# Minibinder design against an L1 transposable element RRM domain-containing protein

The target was the L1 transposable element RRM domain-containing protein from Laurasiatheria, possibly a single domain of it.

Target sequence: MLTYIRRRLDEHSELVNKVLENIKKNQSEVKNTIREMRNSLEGLNSRVEDTEEHISALDERLEEITQAEQKKEKRIRYNENSLKELWDNITHANICIIGVSEGEERDKGAENLFEEIIYENFPNLRKEIDIQVQEAQRAPNKINPKRPTPRHIIIKLSKIKDKERILKAARERPQVTYKGKPIRLSADFSAKTVQARREWHDIFKVLKGKNLQPRICYPSRLSFRMEGEIKSFSDKQKLKEFITKKPVL

Starting minibinder sequence: SFEEEYTYEIYIYEEAADEAYEKFKKTGDLEFLKEDIKYLRALQDFMLSNESARKLFIALYFLKQAGDEELLEEGKEIFREYTSDSDIEVLANQ

Backbone model:
């Protein structure tokens, strides 16, 4: 009896020691894992601090770039405004002649052609003032053989007052002519046309997307093909009203 | 009429030139002036507006200040096709 009990106690003691060794081993592994996690966290914190410093440096560089761009933009805008004033001073005495056939100026030049226009349309004005022409020429210089309309003639006058008088006289006539054919005198050869074309742009894109073959025509007309007919409008609001009444559009 | 047959092309190139010019104004990048002049060259069969001629005049000044002699001469060729030699001489005196 006593020998059996002692053997059983020794067997339980060995089992308890094995369990304690396993627990001790597991505690050591957990302790090592915690140490590795702590080291990893410290490394992560260091990388976050480094990243924050890099972000701060990038913010400083971005501010420097932004300031340099703003300074450049201001300088360009200032110079542009000064150059606009210079351009306006150069061109303020110009008259544009529209609709004179190519080659009419060949024999006597564009200056003489302008004098003939003044004689034909404004004989009283010709008697009252001595119109001085600085330059007279076709624009552009190069003839495009495919162009169906005559190039404009640019007349640079010495005096702005003479320009103003001529254009006033032209507005007071129902029609200005050269050798009996209709022509036009204008202060600027296309500013209103360019502005009108830009104002039509949004509507043009819509009509192009609907395959209506839109065209923006001189002087400021939008046309397109609808139901086998060419529709044409010179007023943006009237076209908007037409589109509203046509649900297919 | 002549303008009726080519109005879409005129509009497209004028708009593209204006966009390139505006990008130059915003950035100061001369590549946008190169684009601007490319579109204006496509228009050389048509008359430039006074506004487009003014913008080209201004662009030539900036090309002169930048010392881009090749692009400056290209722009002057276009400018001569649509305006007078006296206007080019004003640019040269700036």
């Amino acid at each position: 009896m006593l020998t059996y009990i002692r053997r059983r106690l020794d067997e339980h003691s060995e089992l308890v020691n094995k369990v304690l060794e396993n627990i001790k081993k597991n505690q050591s592994e957990v302790k090592n894992t915690i140490r590795e996690m702590r080291n990893s966290l410290e490394g992560l914190n260091s990388r976050v601090e480094d990243t924050e410093e890099h972000i701060s440096a990038l913010d400083e560089r971005l501010e420097e770039i932004t300031q340099a761009e703003q300074k450049k933009e201001k300088r360009i805008r200032y110079n542009e405004n000064s150059l606009k004033e210079l351009w306006d001073n150069i061109t303020h005495a110009n008259i544009c002649i529209i609709g004179v056939s190519e080659g009419e100026e060949r024999d006597k030049g564009a200056e003489n052609l302008f004098e003939e226009i003044i004689y034909e349309n404004f004989p009283n004005l010709r008697k009252e003032i001595d119109i001085q022409v600085q330059e007279a020429q076709r624009a552009p210089n190069k003839i495009n053989p495919k162009r169906p309309t005559p190039r404009h003639i640019i007349i640079k006058l010495s005096k702005i007052k003479d320009k103003e008088r001529i254009l006033k006289a032209a507005r007071e006539r129902p029609q200005v002519t050269y050798k009996g054919k209709p022509i036009r005198l204008s202060a600027d050869f296309s500013a209103k046309t360019v502005q009108a074309r830009r104002e039509w742009h949004d509507i043009f894109k819509v009509l192009k997307g609907k395959n209506l073959q839109p065209r923006i025509c001189y002087p400021s007309r939008l046309s397109f093909r609808m139901e086998g007919e060419i529709k044409s409008f010179s007023d943006k609001q009237k076209l908007k009203e037409f589109i509203t009444k046509k649900p297919v559009l | 009429s002549f303008e009726e047959e080519y109005t879409y092309e005129i509009y497209i190139y004028e708009e593209a030139a204006d966009e390139a010019y505006e990008k130059f104004k915003k950035t100061g990048d001369l590549e946008f002036l190169k684009e601007d002049i490319k579109y204006l060259r496509a228009l050389q069969d048509f008359m430039l507006s006074n506004e487009s001629a003014r913008k080209l005049f201004i662009a030539l000044y900036f090309l002169k200040q930048a010392g881009d002699e090749e692009l400056l001469e290209e722009g002057k060729e276009i400018f001569r096709e649509y305006t007078s030699d006296s206007d080019i001489e004003v640019l040269a005196n700036q």

All structures and binding effects described here are predictions from computer-modelled interfaces, not measurements.

## Contacts around target Arg197, Arg198 and Phe189

Trial 1 changed binder Glu51 to Ser, and predicted binding was essentially unchanged. Glu51, in helix 3, had formed a salt bridge with target Arg198, whereas the short, neutral serine found no stable partner. Elsewhere, binder Thr83 gained a backbone hydrogen bond to target Gln137, and binder Arg54 came near the like-charged target Lys84. The salt bridge appeared dispensable, perhaps because water competes well for exposed charges. The starting design remained the parent sequence, meaning the best design so far, on which each trial was built and against which it was judged.

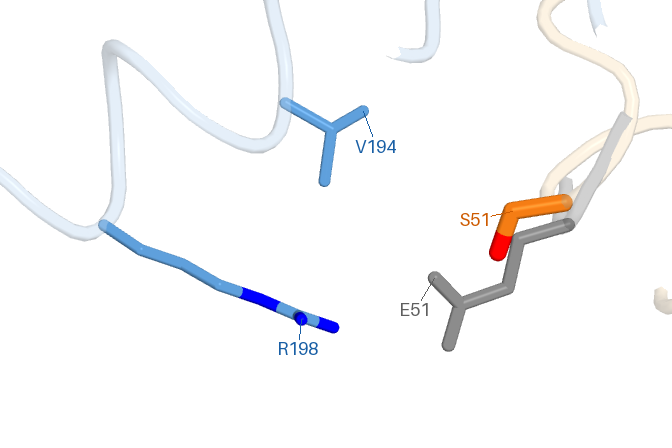
Binder Glu51 to Ser near target Val194 and Arg198, with the old side chain in gray, the new one in orange and target residues in blue. The close-ups each come from a single predicted structure, whose polar contacts are dashed; some don't hold up in repeat predictions, and the text doesn't count them.

Trial 2 combined Asp18 to Gln, Met47 to Asn and Ile58 to Val in the binder. Computed binding stayed about level. Position 18, in helix 1, had no lasting target contact with either residue. The loop residue Met47 had rested against target His152 and Phe189, and the shorter, polar asparagine gave up that packing. In helix 3, valine kept Ile58's contact with target Leu83 but no longer reached Glu80. These losses seemed tolerable together, and none of the changes was carried forward.

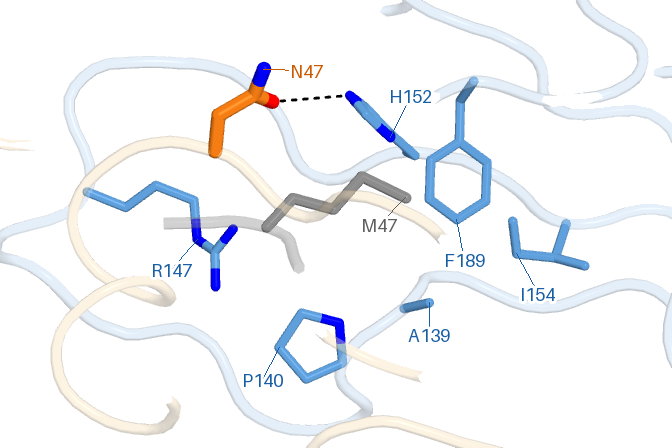
Binder Met47 to Asn, with target Ala139, Pro140, Arg147, His152, Ile154 and Phe189.

In trial 3, binder Glu4 to Ser and Glu14 to Ala left predicted binding much as it was. Glu4, in the N-terminal loop, had only grazed target Cys217, and serine made no persistent contact. Alanine at position 14 in helix 1 removed a salt bridge to target Arg197, while binder Asn50 picked up packing against target Trp87. As in trial 1, an ion pair with this arginine-bearing helix could be lost at little apparent cost. The parent sequence was retained.

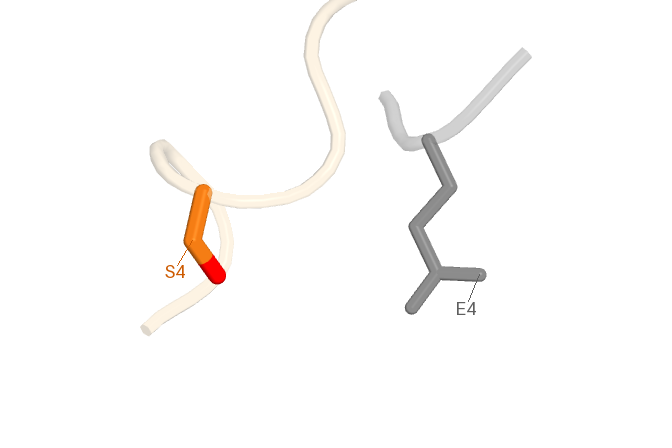
Binder Glu4 to Ser, with the old binder laid onto the new pose and no target residue near enough to be drawn.

## Helix 3 and the binder's N-terminal region

Trial 4 changed binder Tyr61 to Trp, and predicted binding improved. Both residues lay against target Asn79 and Leu83 from helix 3, so the gain involved no new partner. The broader indole ring probably covered the leucine and the neighboring helix surface more fully. This variant became the parent sequence.

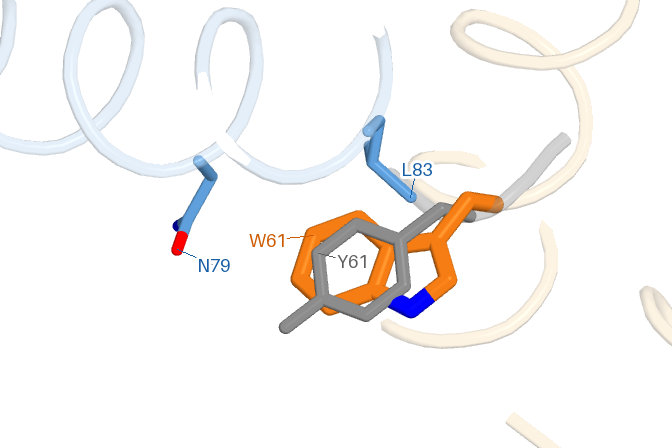
Binder Tyr61 to Trp beside target Asn79 and Leu83.

With binder Trp61 to Phe in trial 5, computed binding went down. Phenylalanine still met target Asn79 and Leu83, so the identity of the partners did not explain the difference. Tryptophan had now outperformed both single-ring residues, which suggested that ring area mattered more than aromatic character alone. Trp61 stayed.

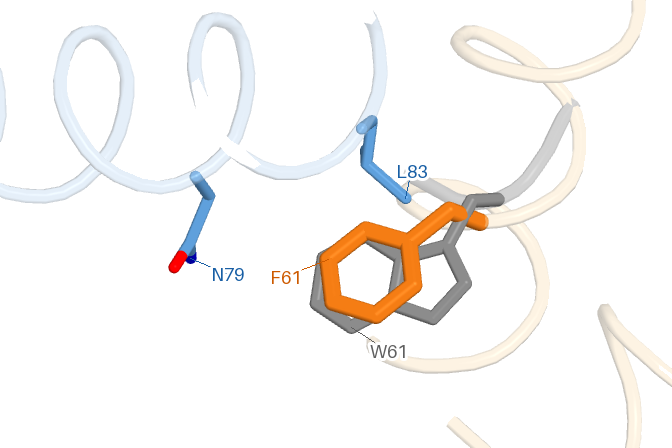
Binder Trp61 to Phe beside target Asn79 and Leu83.

Trial 6 introduced Glu3 to Asp, Tyr11 to Leu and Ser49 to Val into the binder, and predicted binding was reduced. Tyr11 in helix 1 had packed against target Phe204 and Lys208, but leucine held no stable contact. In the N-terminal loop, Glu3's backbone hydrogen bond to target Thr149 gave way to a faint contact between Asp3 and target Arg198. Val49 lost the light loop contacts that serine had made around target Phe189 and Val194. The pose also shifted, and binder Met47 met target Arg147. Losing the tyrosine ring was a plausible cause, though it could not be separated from the other changes. All three were discarded.

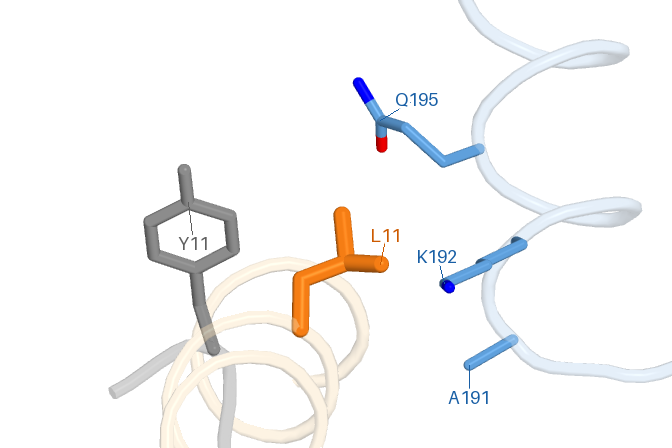
Binder Tyr11 to Leu, with the old binder laid onto the new pose and target Ala191, Lys192 and Gln195 drawn.

Binder Ala53 to Leu and Trp61 to Leu, both in helix 3, were paired in trial 7. Computed binding fell. Leu53 kept alanine's contact with target Trp87 and also reached Phe189, while Leu61 held on to target Leu83 but lost Asn79. The binder shifted, bringing its Phe62 against target Glu80 and Leu83 and its Tyr8 against target Phe204. Given trials 4 and 5, the smaller side chain at 61 was the likelier cause of the decline. Neither change was kept.

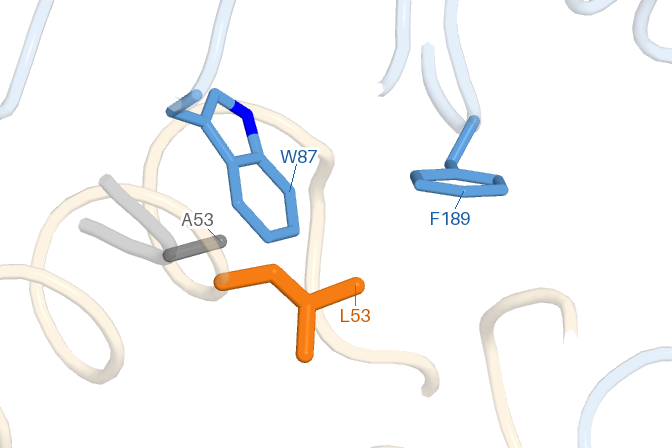
Binder Ala53 to Leu, with target Trp87 and Phe189.

## The target helix from Ile76 to Lys84

Trial 8 changed binder Ile58 to His, and predicted binding was greatly reduced. Isoleucine had sat against target Glu80, Leu83 and Lys84, where it could cover the leucine and the hydrocarbon portions of the charged side chains. The histidine variant could not be placed reliably on the target, so its contacts were unknown. Since valine had been tolerated in trial 2, the site seemed to accept a compact aliphatic group but not a polar ring. Ile58 was retained.

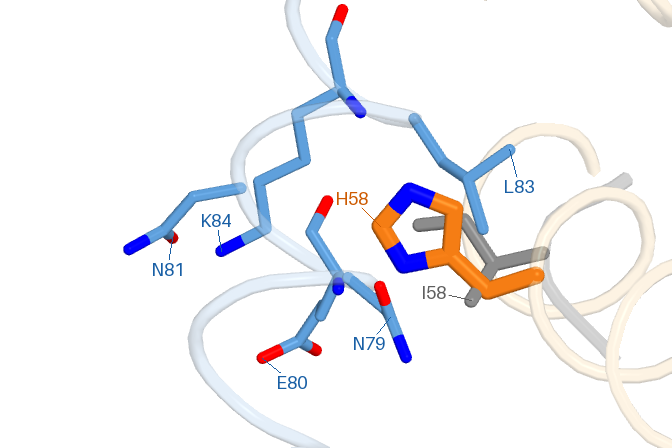
Binder Ile58 to His, with the variant laid onto the earlier design's pose beside target Asn79, Glu80, Asn81, Leu83 and Lys84.

In trial 9 the binder received Phe46 to Gln, Phe62 to Val and Ser86 to Asp. Computed binding dropped sharply, and no dependable binding arrangement emerged. In the parent sequence, Phe62 of helix 3 had packed against target Ile76 and Asn79. The loop residue Phe46 had only brushed target Arg147, and Ser86 in helix 5 had lightly touched target Glu135 and Lys156. Shrinking Phe62 may have removed important packing, although an aspartate near Glu135 could also have been unfavorable. The changes were rejected.

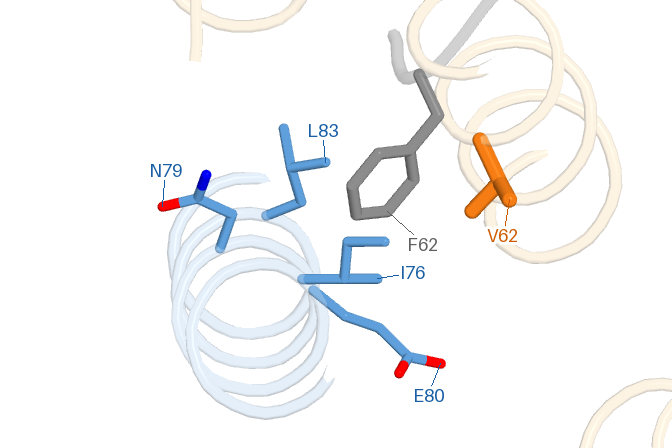
Binder Phe62 to Val, with target Ile76, Asn79, Glu80 and Leu83.

Trial 10 changed only binder Phe62 to Lys, and predicted binding went down by a large margin. The model again gave no trustworthy placement. A flexible, charged side chain presumably could not replace the flat nonpolar ring against target Ile76 and Asn79. This isolated change showed that position 62 was sensitive, and it made Val62 a stronger suspect in trial 9. Phe62 stayed.

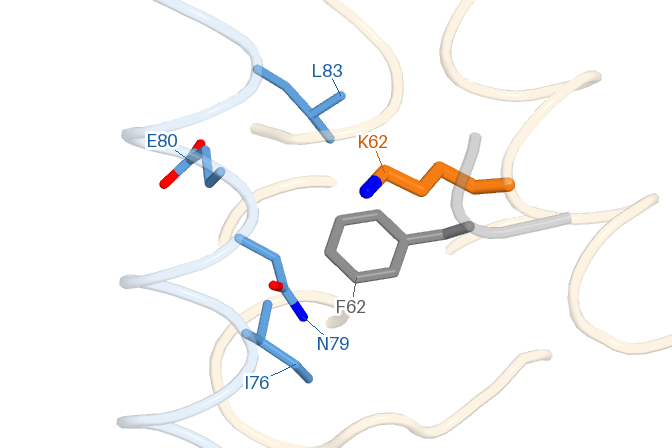
Binder Phe62 to Lys, with the variant laid onto the earlier design's pose beside target Ile76, Asn79, Glu80 and Leu83.

## Target Trp87 and the binder's N-terminal loop

Trial 11 made the binder changes Phe46 to Ile and Arg54 to Met, and computed binding went up. Ile46 made only slight contact with target Arg147, as phenylalanine had. In helix 3, Met54 preserved arginine's packing against target Lys84 and Trp87 but gave up its salt bridge to Asp88. A neutral, nonpolar chain may have suited the tryptophan while avoiding repulsion from the lysine. Farther away, binder Phe2 gained contacts with target Ile98, Gly99 and Pro182, and binder Met47 lost target His152. Neither change could be credited alone, and both entered the parent sequence.

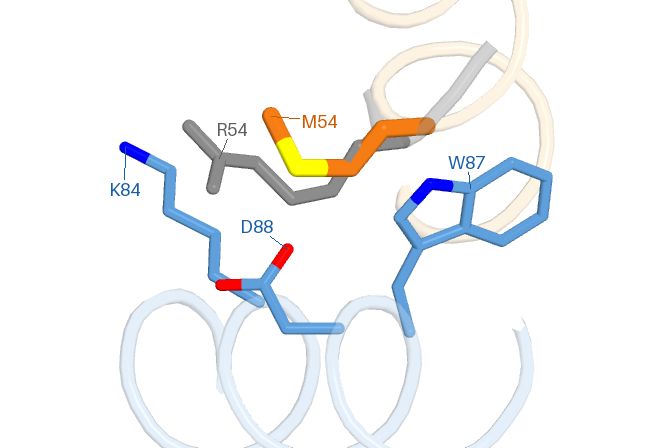
Binder Arg54 to Met, with target Lys84, Trp87 and Asp88.

Trial 12 combined binder Ile12 to Glu, Ala53 to Leu and Thr83 to His. Predicted binding was improved. Glu12 in helix 1 kept isoleucine's packing against target Lys208 and added a salt bridge to it. Leu53 met target Trp87 and Phe189, as alanine did in this parent sequence, but offered more nonpolar surface. The loop residue Thr83 had scarcely reached target Gln137, whereas His83 lay against Trp87. Binder Met47 gained contacts with target Ala139 and His152, while binder Glu4 and Tyr6 lost some of theirs.

The individual contributions were unresolved, but Leu53 was evidently acceptable alongside Trp61, supporting the reading of trial 7. All three changes were carried forward.

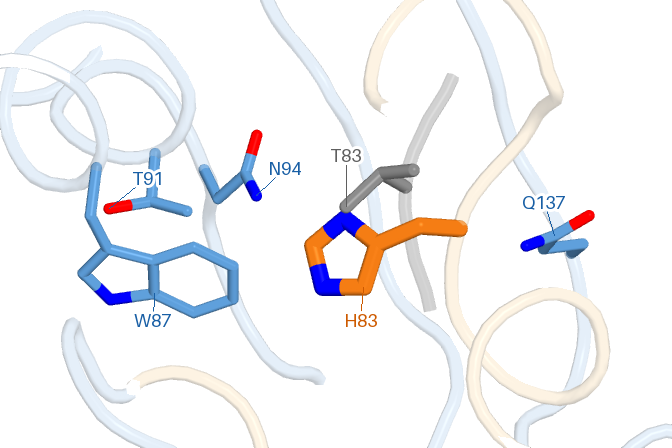
Binder Thr83 to His, with target Trp87, Thr91, Asn94 and Gln137.

Binder Phe2 to Ile and Glu5 to Arg, in trial 13, reduced predicted binding. Phe2 had nestled among target Ile98, Gly99, Pro182, Ile183 and Arg184, but in a shifted pose Ile2 lay against Pro148 and Thr149 instead. Glu5 had formed a salt bridge with target Arg215, and the oppositely charged Arg5 found no stable partner. Binder Tyr6 also lost its backbone hydrogen bond with target Ile216. Either the lost ring or the charge reversal could have dislodged this loop, and the parent sequence was kept.

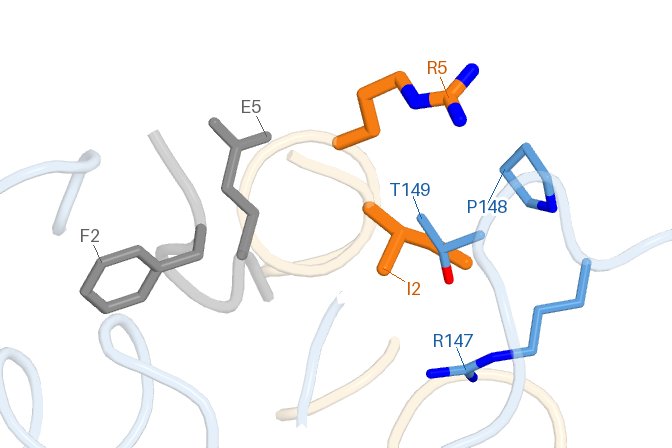
Binder Phe2 to Ile and Glu5 to Arg, with the old binder laid onto the new pose and target Arg147, Pro148 and Thr149 drawn.

Trial 14 changed binder Phe57 to Met, and computed binding declined. From helix 3, phenylalanine had spanned target Leu86, Trp87 and Ile90. Methionine kept Trp87 and reached Leu83, but left Leu86 and Ile90. Binder Lys25 and Met47 lost packing too, and additions such as a salt bridge from binder Glu15 to target Arg197 did not compensate. The patch appeared to prefer a broad, rigid ring to a flexible nonpolar chain, and Phe57 was retained.

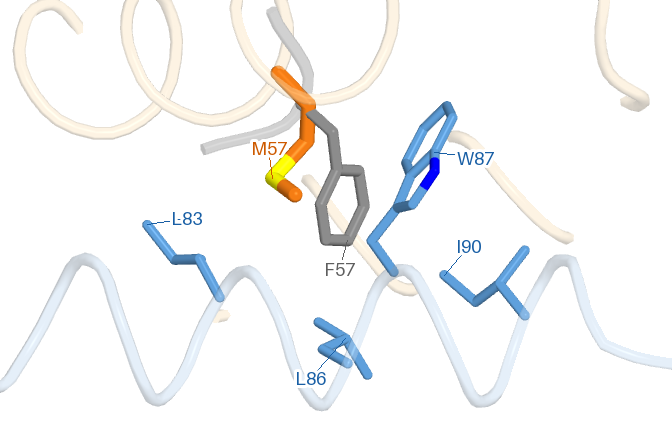
Binder Phe57 to Met, with target Leu83, Leu86, Trp87 and Ile90.

In trial 15, binder Phe57 to Ile together with Ser86 to Gly lowered predicted binding greatly. Of phenylalanine's target partners, Ile57 kept only Trp87, although binder Leu91 now reached target Ile90. Gly86 lost serine's marginal contact with target Glu135, and binder Tyr6, Lys25 and Met47 also lost packing. Poorer coverage at 57 agreed with trial 14, but glycine may have added to the drop by loosening helix 5. Neither change was adopted.

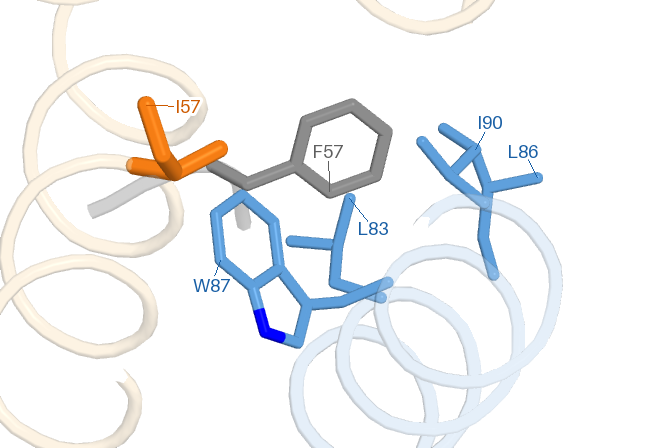
Binder Phe57 to Ile, with target Leu83, Leu86, Trp87 and Ile90.

## The interface as a whole

The best design was that of trial 12, with a confidently modelled interface and predicted binding much improved over the start. It carried Ile12 to Glu, Phe46 to Ile, Ala53 to Leu, Arg54 to Met, Tyr61 to Trp and Thr83 to His.

Final minibinder sequence: SFEEEYTYEIYEYEEAADEAYEKFKKTGDLEFLKEDIKYLRALQDIMLSNESLMKLFIALWFLKQAGDEELLEEGKEIFREYHSDSDIEVLANQ

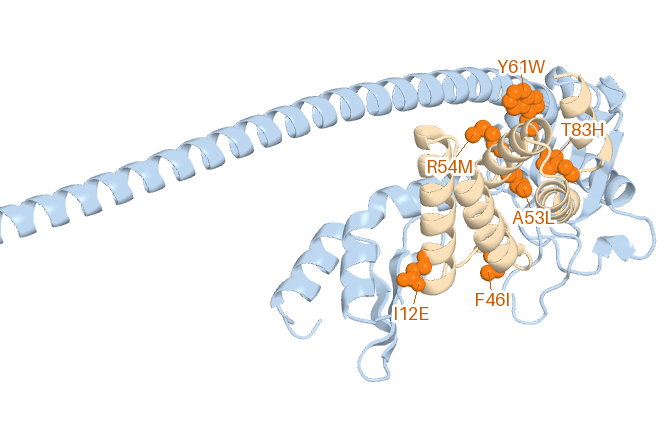
The whole final complex, with the target in pale blue, the binder in pale orange and the side chains that differ from the start as orange spheres.

Above all, the predictions favored close nonpolar packing of binder helix 3 along the target helix from Ile76 to Ile90. This meant phenylalanine at 57 over target Leu86, Trp87 and Ile90, a compact aliphatic residue at 58 against Leu83, tryptophan at 61 over Asn79 and Leu83, and phenylalanine at 62 against Ile76 and Asn79. Single changes supported each of these positions. Binder Leu53, Met54 and His83 around target Trp87, and binder Glu12 opposite target Lys208, were favored only as parts of combined changes.

The predictions also supported keeping the binder's N-terminal contacts, again on evidence from combined changes: Phe2 near target Ile98 and Pro182, an acidic residue at 5 facing target Arg215, and Tyr11 against target Phe204. Salt bridges to target Arg197, Arg198 and Asp88 appeared expendable. The changes to avoid were smaller side chains at 61, nonaromatic ones at 57 or 62, and a polar ring at 58.